Designing a minibinder against a Clp protease subunit

The binder covers a stretch of beta sheet and the neighboring helices and loops on the proteolytic subunit of the ATP-dependent Clp protease from Chaetothyriales. This surface offers backbone groups for strand pairing, alongside a mix of nonpolar and polar side chains.

Target sequence: MYINSPGGSVTAGLSIYDCMQYIVPEVSTLVLGQAASMGSLLLAGGAPGKRYCLPHSSVMLHQPSGGHYGTAADIAIHAKEILRVRTQLNRIYERHLTPKNKDKKMTVEDIEKMMERDYFLSAEEALELGVVDEILASRKKKPEDGEKDKEGT

Starting binder, 68 residues: EQVFLFREGDFWNLVVLDFFINESNGGKPEAVRVMRSLPGSASEEEIEEAIEELEEAAEDLKEFLRNR

Predicted starting complex, target first:
Amino acid sequence: MYINSPGGSVTAGLSIYDCMQYIVPEVSTLVLGQAASMGSLLLAGGAPGKRYCLPHSSVMLHQPSGGHYGTAADIAIHAKEILRVRTQLNRIYERHLTPKNKDKKMTVEDIEKMMERDYFLSAEEALELGVVDEILASRKKKPEDGEKDKEGT
Amino acid sequence: EQVFLFREGDFWNLVVLDFFINESNGGKPEAVRVMRSLPGSASEEEIEEAIEELEEAAEDLKEFLRNR
């Protein structure tokens, strides 16, 4: 099943995030290539200790954008909603950005400043900031002979 | 297996979610989520190819988790 949501769908990203937080199985997450915007939120929101990327992956962080045409009152209403969503996203990131070095922990203010513009992280920077927990080396799977059946079940 | 495809700004977000039983962890159900973003200009063919790559990566991730 494919879900196709036309552009600007922060709601779609948040819905997937909520669903994955709700389900009982832990969700191990791997990004290939780039995780951009709401993709980076889904990456960071994976199960603690089970968030992965590849050595040449990148992560792009970005605040939500929006706009509205209408009366001044309606514009203000929509602006408040965009700001509410931005605050919500920043708090999700603050919760999930868990660097191993606790001195590197970003505050909500740090995240807000980082999100003011497109901000790209290399795999190593993503690991350092705690967006991911491990960089998986390029691992080619081949038909295994003597595959290490897990000793000890 | 579920495939999510949604556009946000100038990006397509592709997510493959799959469930499996991890025998190495007492046979408990687990989930893998493999994802990437593509430029909004990506063709349908590029999107389909990326989904196939994500599906393969999902199987690789399951194997990685079983061998941990």
């Amino acid at each position: 099943m494919y879900i196709n949501s036309p552009g600007g769908s922060v709601t779609a990203g948040l819905s997937i995030y909520d669903c994955m937080q709700y389900i009982v199985p832990e969700v191990s997450t791997l990004v290939l290539g780039q995780a951009a915007s709401m993709g980076s939120l889904l990456l960071a929101g994976g199960a603690p200790g089970k968030r992965y990327c590849l050595p040449h992956s990148s992560v792009m962080l970005h605040q939500p954008s929006g706009g509205h045409y209408g009366t001044a009152a309606d514009i203000a209403i929509h602006a408040k909603e965009i700001l509410r969503v931005r605050t919500q996203l920043n708090r999700i990131y603050e919760r999930h950005l868990t660097p191993k070095n606790k001195d590197k922990k970003m505050t909500v203010e740090d995240i807000e400043k980082m999100m003011e513009r497109d901000y790209f992280l290399s795999a190593e920077e993503a690991l350092e900031l705690g967006v991911v927990d491990e960089i998986l080396a390029s691992r080619k799977k081949k038909p295994e002979d003597g595959e290490k059946d897990k000793e000890g079940t | 297996e579920q495939v999510f495809l949604f556009r946000e700004g100038d990006f397509w977000n592709l997510v493959v979610l799959d469930f499996f039983i991890n025998e190495s962890n007492g046979g408990k159900p687990e989930a893998v989520r493999v994802m990437r973003s593509l430029p909004g200009s990506a063709s349908e063919e590029e999107i389909e190819e990326a989904i196939e790559e994500l599906e393969e990566a999902a199987e690789d991730l399951k194997e990685f988790l079983r061998n941990r």

The binder's third strand pairs with target residues E26 to Q34. Its first strand meets the target's N-terminus and the helix bearing I16, while its helix crosses target L32 and Y52. All structures and binding outcomes here come from computation, not measurement. Each variant is compared with its parent, the best design so far, and mutations are carried forward only where stated.

1. R36M scores level with the parent. Arginine and methionine both rest against target L32 from the third strand, suggesting that this contact needs no positive charge.

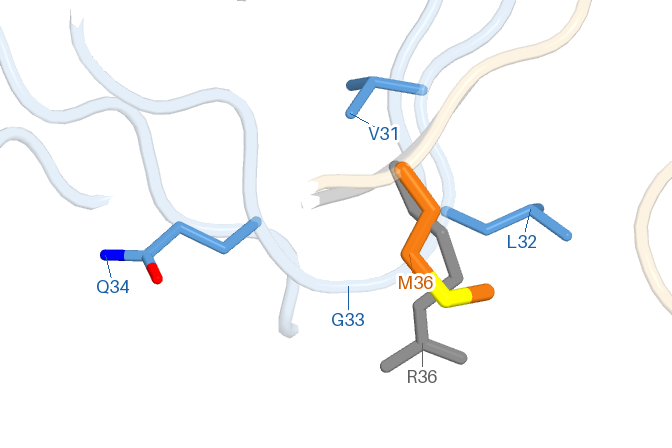
R36M is shown near target L32 and Q34, with the old side chain gray, the new one orange and target residues blue. Each close-up shows one of several predicted models, with close polar atoms joined by dashes; the description keeps to bonds found in a majority of the models.

2. F6W is neither favored nor disfavored by the calculation. Phenylalanine on the first strand covers target A12, G13 and I16, whereas tryptophan meets I16 and L42. The larger ring seems to trade one nonpolar patch for another.

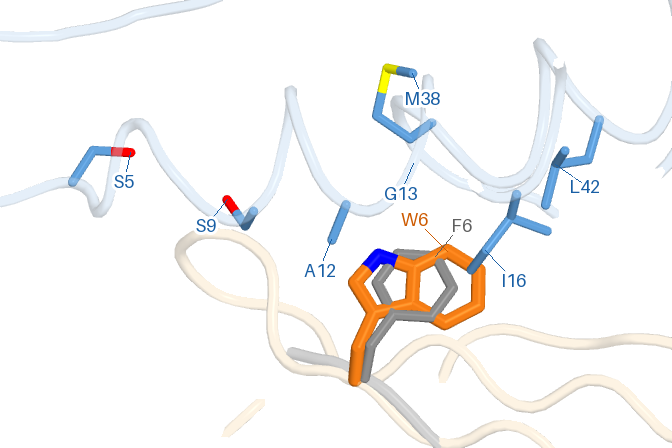
F6W appears among target A12, G13, I16 and L42.

3. W12Y leaves predicted stability essentially unchanged. This second-strand tryptophan only grazes target N4, and tyrosine makes no lasting contact, so there is apparently little to lose.

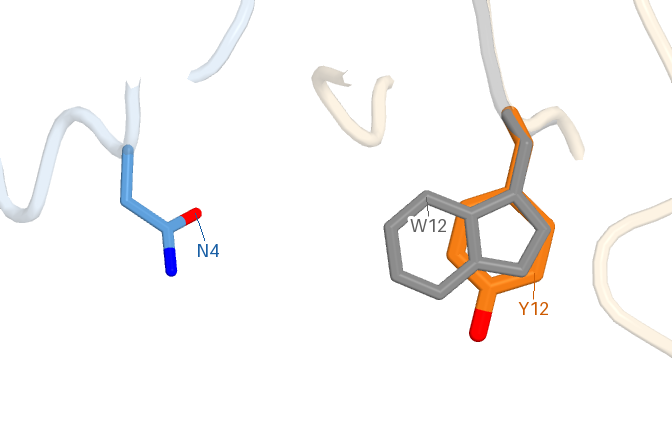
W12Y is shown beside target N4.

4. E8F scores about the same as the parent. The first-strand glutamate's hydrogen bonds to target S37 and the M38 backbone give way to ring contacts with G8, S9 and M38. Nearby, binder F6 leaves target A12 and G13, so gains and losses may cancel.

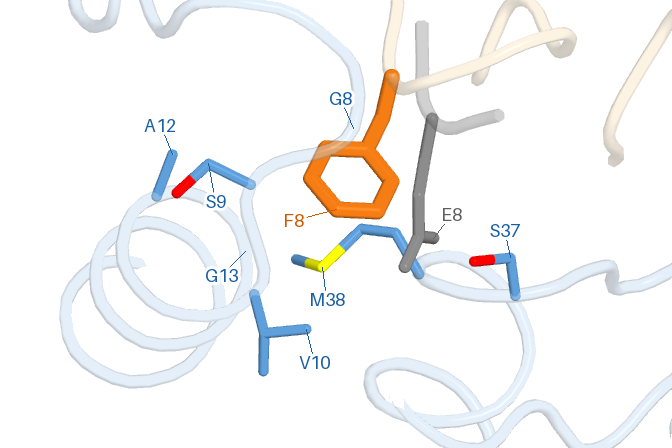
E8F is drawn with target G8, S9, S37 and M38.

5. Q2S+R33G is predicted to stabilize the complex greatly, and becomes the parent. Binder position 2 only brushes target M1, before and after. On the third strand, glycine keeps the backbone pairing with target S28 and L30 but gives up arginine's contacts with V27, T29 and L42. Removing a bulky charge from largely nonpolar surroundings is a plausible explanation, although neither mutation is tested alone.

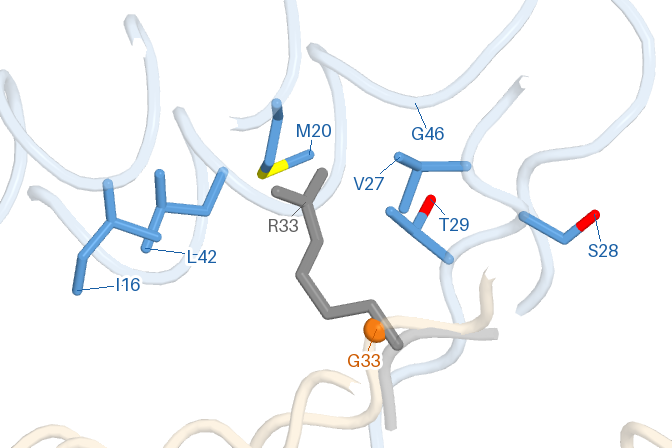
R33G is shown with target M20, V27, T29 and L42.

6. P29W+E30Y scores far below the new parent. At the start of the third strand, tryptophan lies against target P25 as proline does, and position 30 still skims P25, E26 and K50. Binder V3 loses its backbone hydrogen bond to target M1, but the local contacts do not explain so large a drop.

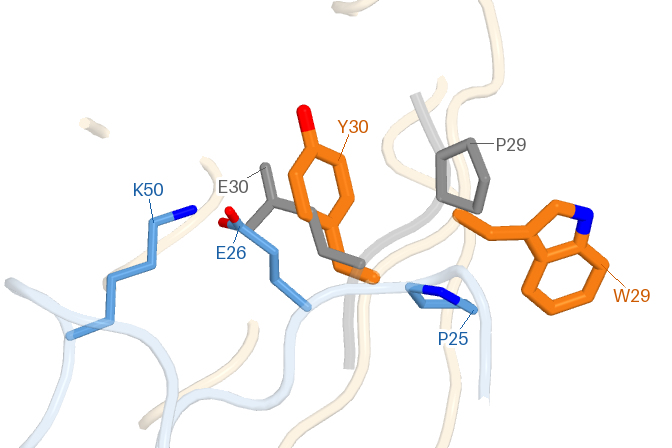
P29W+E30Y appears beside target P25, E26 and K50.

7. E8N+S37H is disfavored by the calculation. Asparagine hydrogen-bonds to target S9 and S37 but loses glutamate's hold on M38. Histidine, on the third strand, keeps the backbone pairing with target Q34 but loses serine's hydrogen bond to the A36 backbone. Either loss could contribute.

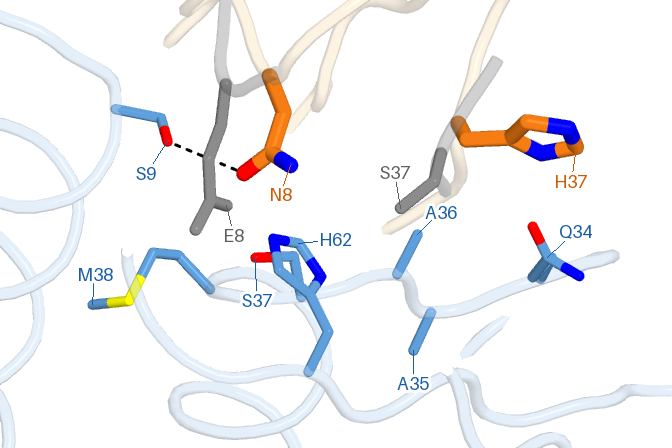
E8N+S37H is drawn with target S9, Q34, A36 and M38.

8. F11L makes no appreciable difference to the prediction. The second-strand phenylalanine sits against target A36 and M60, which leucine hardly reaches, so close packing here appears dispensable.

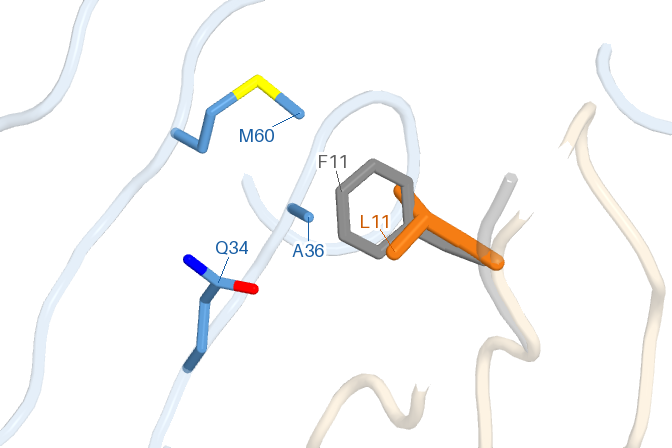
F11L is shown near target A36 and M60.

9. F6W+L61F roughly ties with the parent. Tryptophan adds hydrogen bonds to the backbone of target I3 and S9 but loses G13, M38 and L42. In the binder helix, phenylalanine retains target S28 and Y52 and adds T29 and L30. New contacts need not bring a net gain.

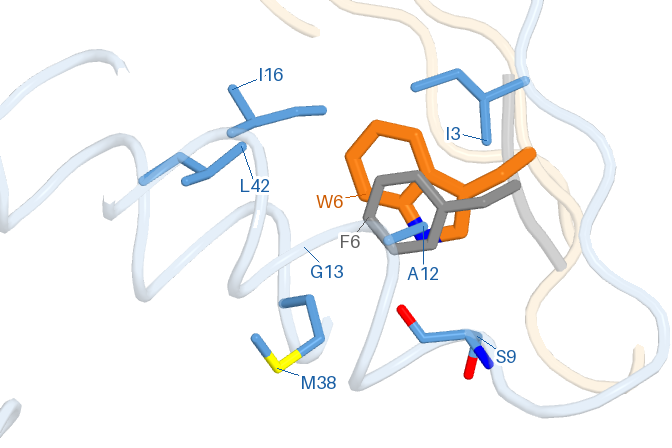
F6W appears with target I3, S9, A12 and I16.

10. With R36K+E63I, predicted stability stays about where it is. Lysine preserves arginine's charge and its contact with target L32, while helix position 63 has no steady target contact with either side chain.

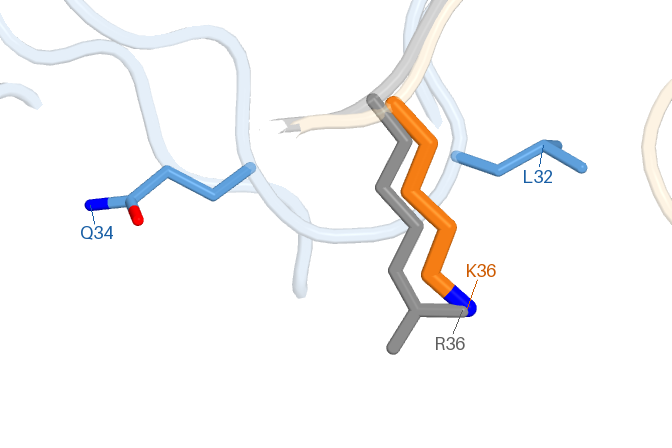
R36K is drawn beside target L32 and Q34.

11. V32A is predicted to destabilize the complex. This third-strand valine only skims target V27 and S28, and alanine skims S28 alone. Yet binder V3 and L5 lose their backbone pairing with target M1 and I3. Valine suits beta strands better than alanine, so it may support the interface indirectly through the binder's own sheet.

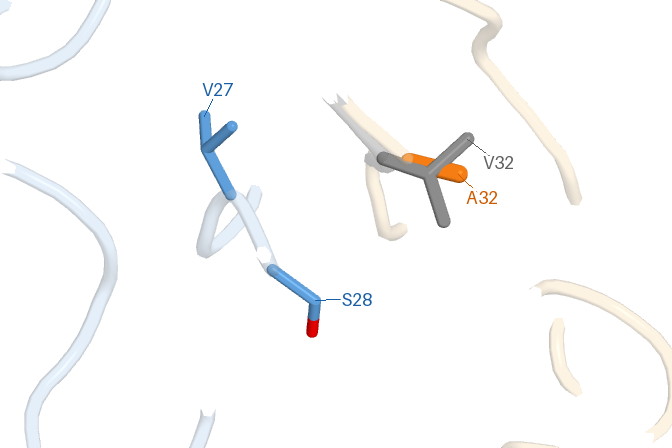
V32A is shown with target V27 and S28.

12. S37K+A57V scores on a par with the parent. Lysine exchanges serine's contacts with target A36 for packing and further hydrogen bonding at Q34. In the helix, valine meets target L32 more loosely than alanine does, while binder E53 gains contact there. Serine at binder position 37 thus appears replaceable in this setting.

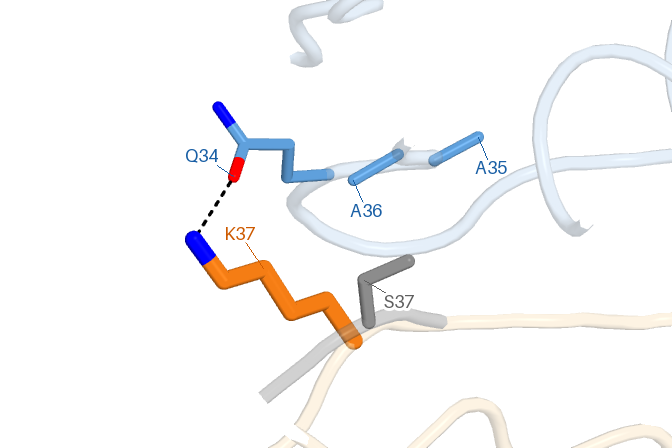
S37K appears alongside target Q34, A35 and A36.

13. M35E+R36Y is strongly disfavored by the calculation. The third-strand methionine lies among target T29, V31, L42 and L43. Glutamate keeps the strand pairing and finds a hydrogen bond to the target L43 backbone, but brings a charge into a mostly nonpolar site. Tyrosine retains target L32 and adds G33. The cost of stripping water from a carboxylate is the likelier cause, though the effects are not separated.

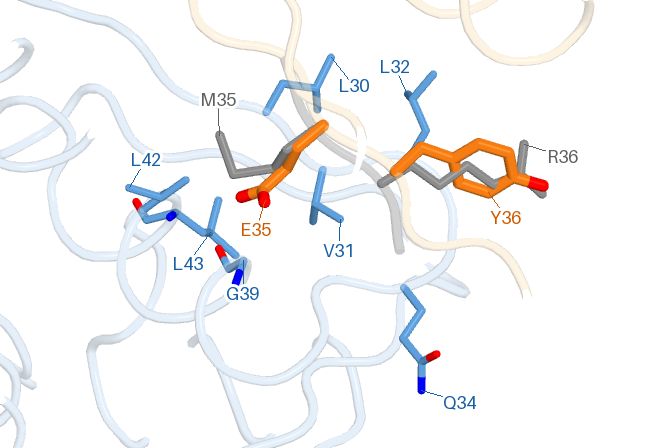
M35E+R36Y is drawn among target V31, L32, L42 and L43.

14. M35V+R68N comes out about even with the parent. Valine keeps the strand pairing and touches target G39 in place of methionine's wider contacts, so a smaller nonpolar residue seems acceptable. At the binder's C-terminus, asparagine loses arginine's salt bridge to target E134 and hydrogen bond to Y52, without evident net cost.

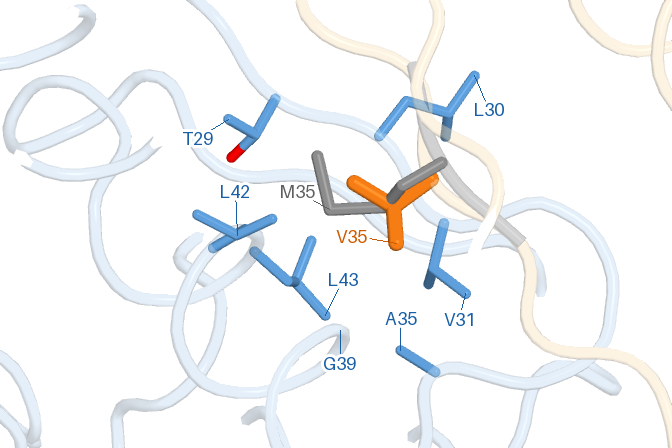
M35V is shown with target V31, G39, L42 and L43.

15. A31S+R68P scores below the parent. Serine preserves alanine's third-strand contacts with target E26, V27 and S28. Proline loses target Y52 and E134, but so does the tolerated asparagine of variant 14. The binder's first strand also loses contacts with target M1 and I3, which may matter more, though which mutation causes this is unclear.

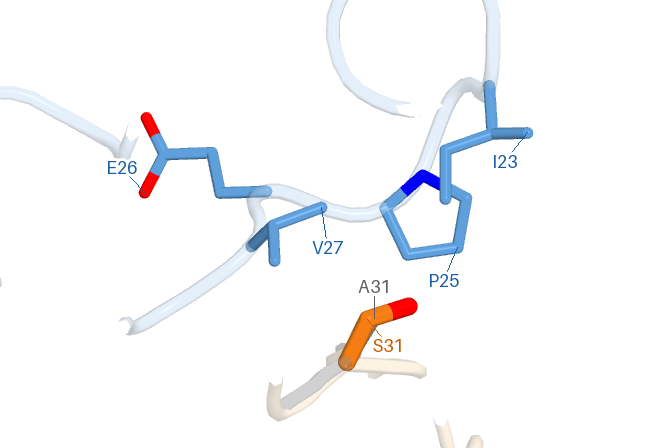
A31S appears near target P25, E26 and V27.

16. S37L+L61W is predicted to destabilize the complex severely. Leucine touches target Q34 and A36 but lacks serine's hydrogen bond to A36. Tryptophan keeps target Y52 and trades S28 for L30 and L136, while binder A57 and F64 lose target L32 and Y52, respectively. The large ring may displace the helix, although leucine could share the blame.

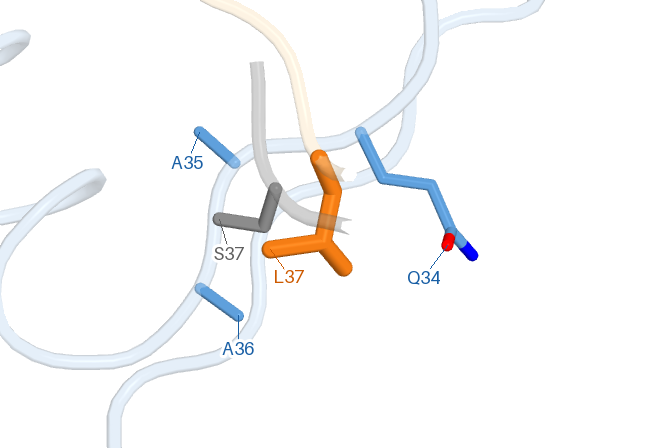
S37L is drawn with target Q34, A35 and A36.

17. For F19H+D60A, the calculation shows no clear preference. Histidine on the second strand loses phenylalanine's contacts with target I23 and P25, and alanine in the helix loses only a glancing contact with target R139. Binder L17 regains target M20, which may compensate.

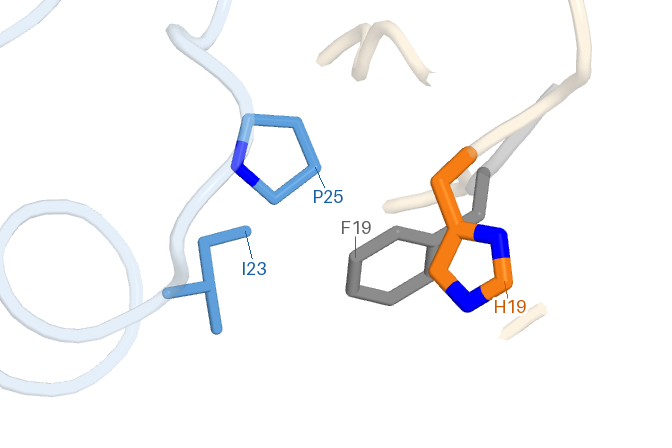
F19H is shown beside target I23 and P25.

18. G33L scores above the parent and replaces it. The backbone still pairs with target S28 and L30, and the new side chain nestles against M20 and T29. Binder M35 shifts from target T29, L42 and L43 toward A35 and G39. Leucine probably fills space that glycine leaves empty, without bringing back arginine's charge.

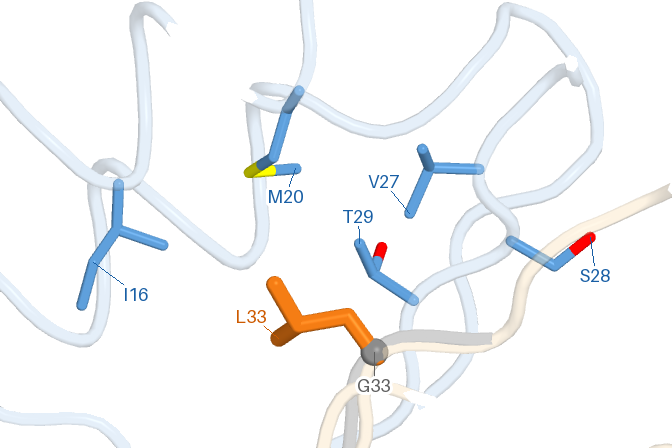
G33L appears among target I16, M20, V27 and T29.

19. The calculation disfavors L61Y. Leucine in the parent touches target Y52, while tyrosine also reaches S28, T29 and L30 and hydrogen-bonds to the T29 backbone. Binder L65 moves from target Y52 to S28. Since phenylalanine is tolerated in variant 9, albeit in another background, accommodating the hydroxyl may cost more than its hydrogen bond returns.

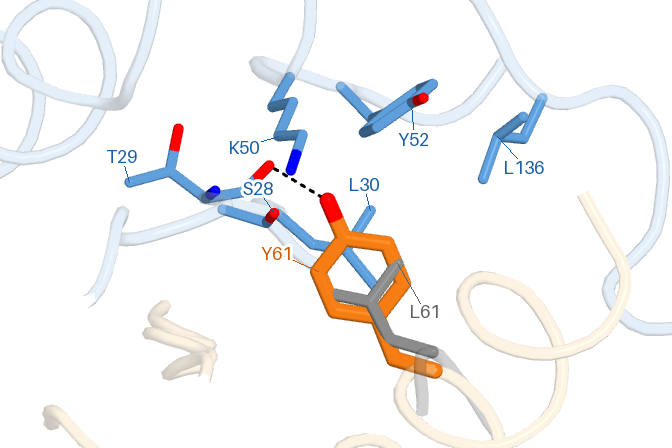
L61Y is drawn with target S28, T29, L30 and Y52.

The best design overall is variant 18, which carries Q2S+R33L relative to the start. It scores far above the starting binder, and its interface is predicted with confidence.

Final sequence: ESVFLFREGDFWNLVVLDFFINESNGGKPEAVLVMRSLPGSASEEEIEEAIEELEEAAEDLKEFLRNR

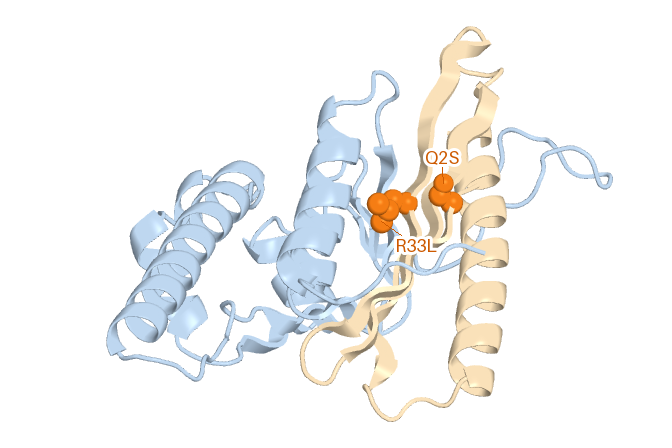
The final complex shows the target in pale blue and the binder in pale orange, with the Q2S+R33L side chains as orange spheres.

Against this target, the predictions favor a binder strand that pairs with the target sheet through positions 31, 33, 35 and 37. Binder position 33 does best with a nonpolar side chain facing target M20 and T29, with leucine outscoring glycine. Binder position 35 accepts methionine or valine, and valine is preferred to alanine at 32 despite little direct contact. Serine or lysine serves at 37, where each can offer a side-chain hydrogen bond.

Around that strand, the favored design keeps an aromatic residue at position 6 against the target's I16 helix, and nonpolar helix residues, including L54, L61 and F64, over target L32, Y52 and L136. Binder positions 11, 12, 19 and 36 show some freedom.

The predictions argue against tyrosine at binder position 61 and, from paired mutations only, against tryptophan there, charge at 33 or 35, and large aromatics at 29 and 30 together. E8N+S37H and A31S+R68P are also disfavored as pairs. Overall, they favor intact strand pairing and well-fitted nonpolar side chains over added bulk.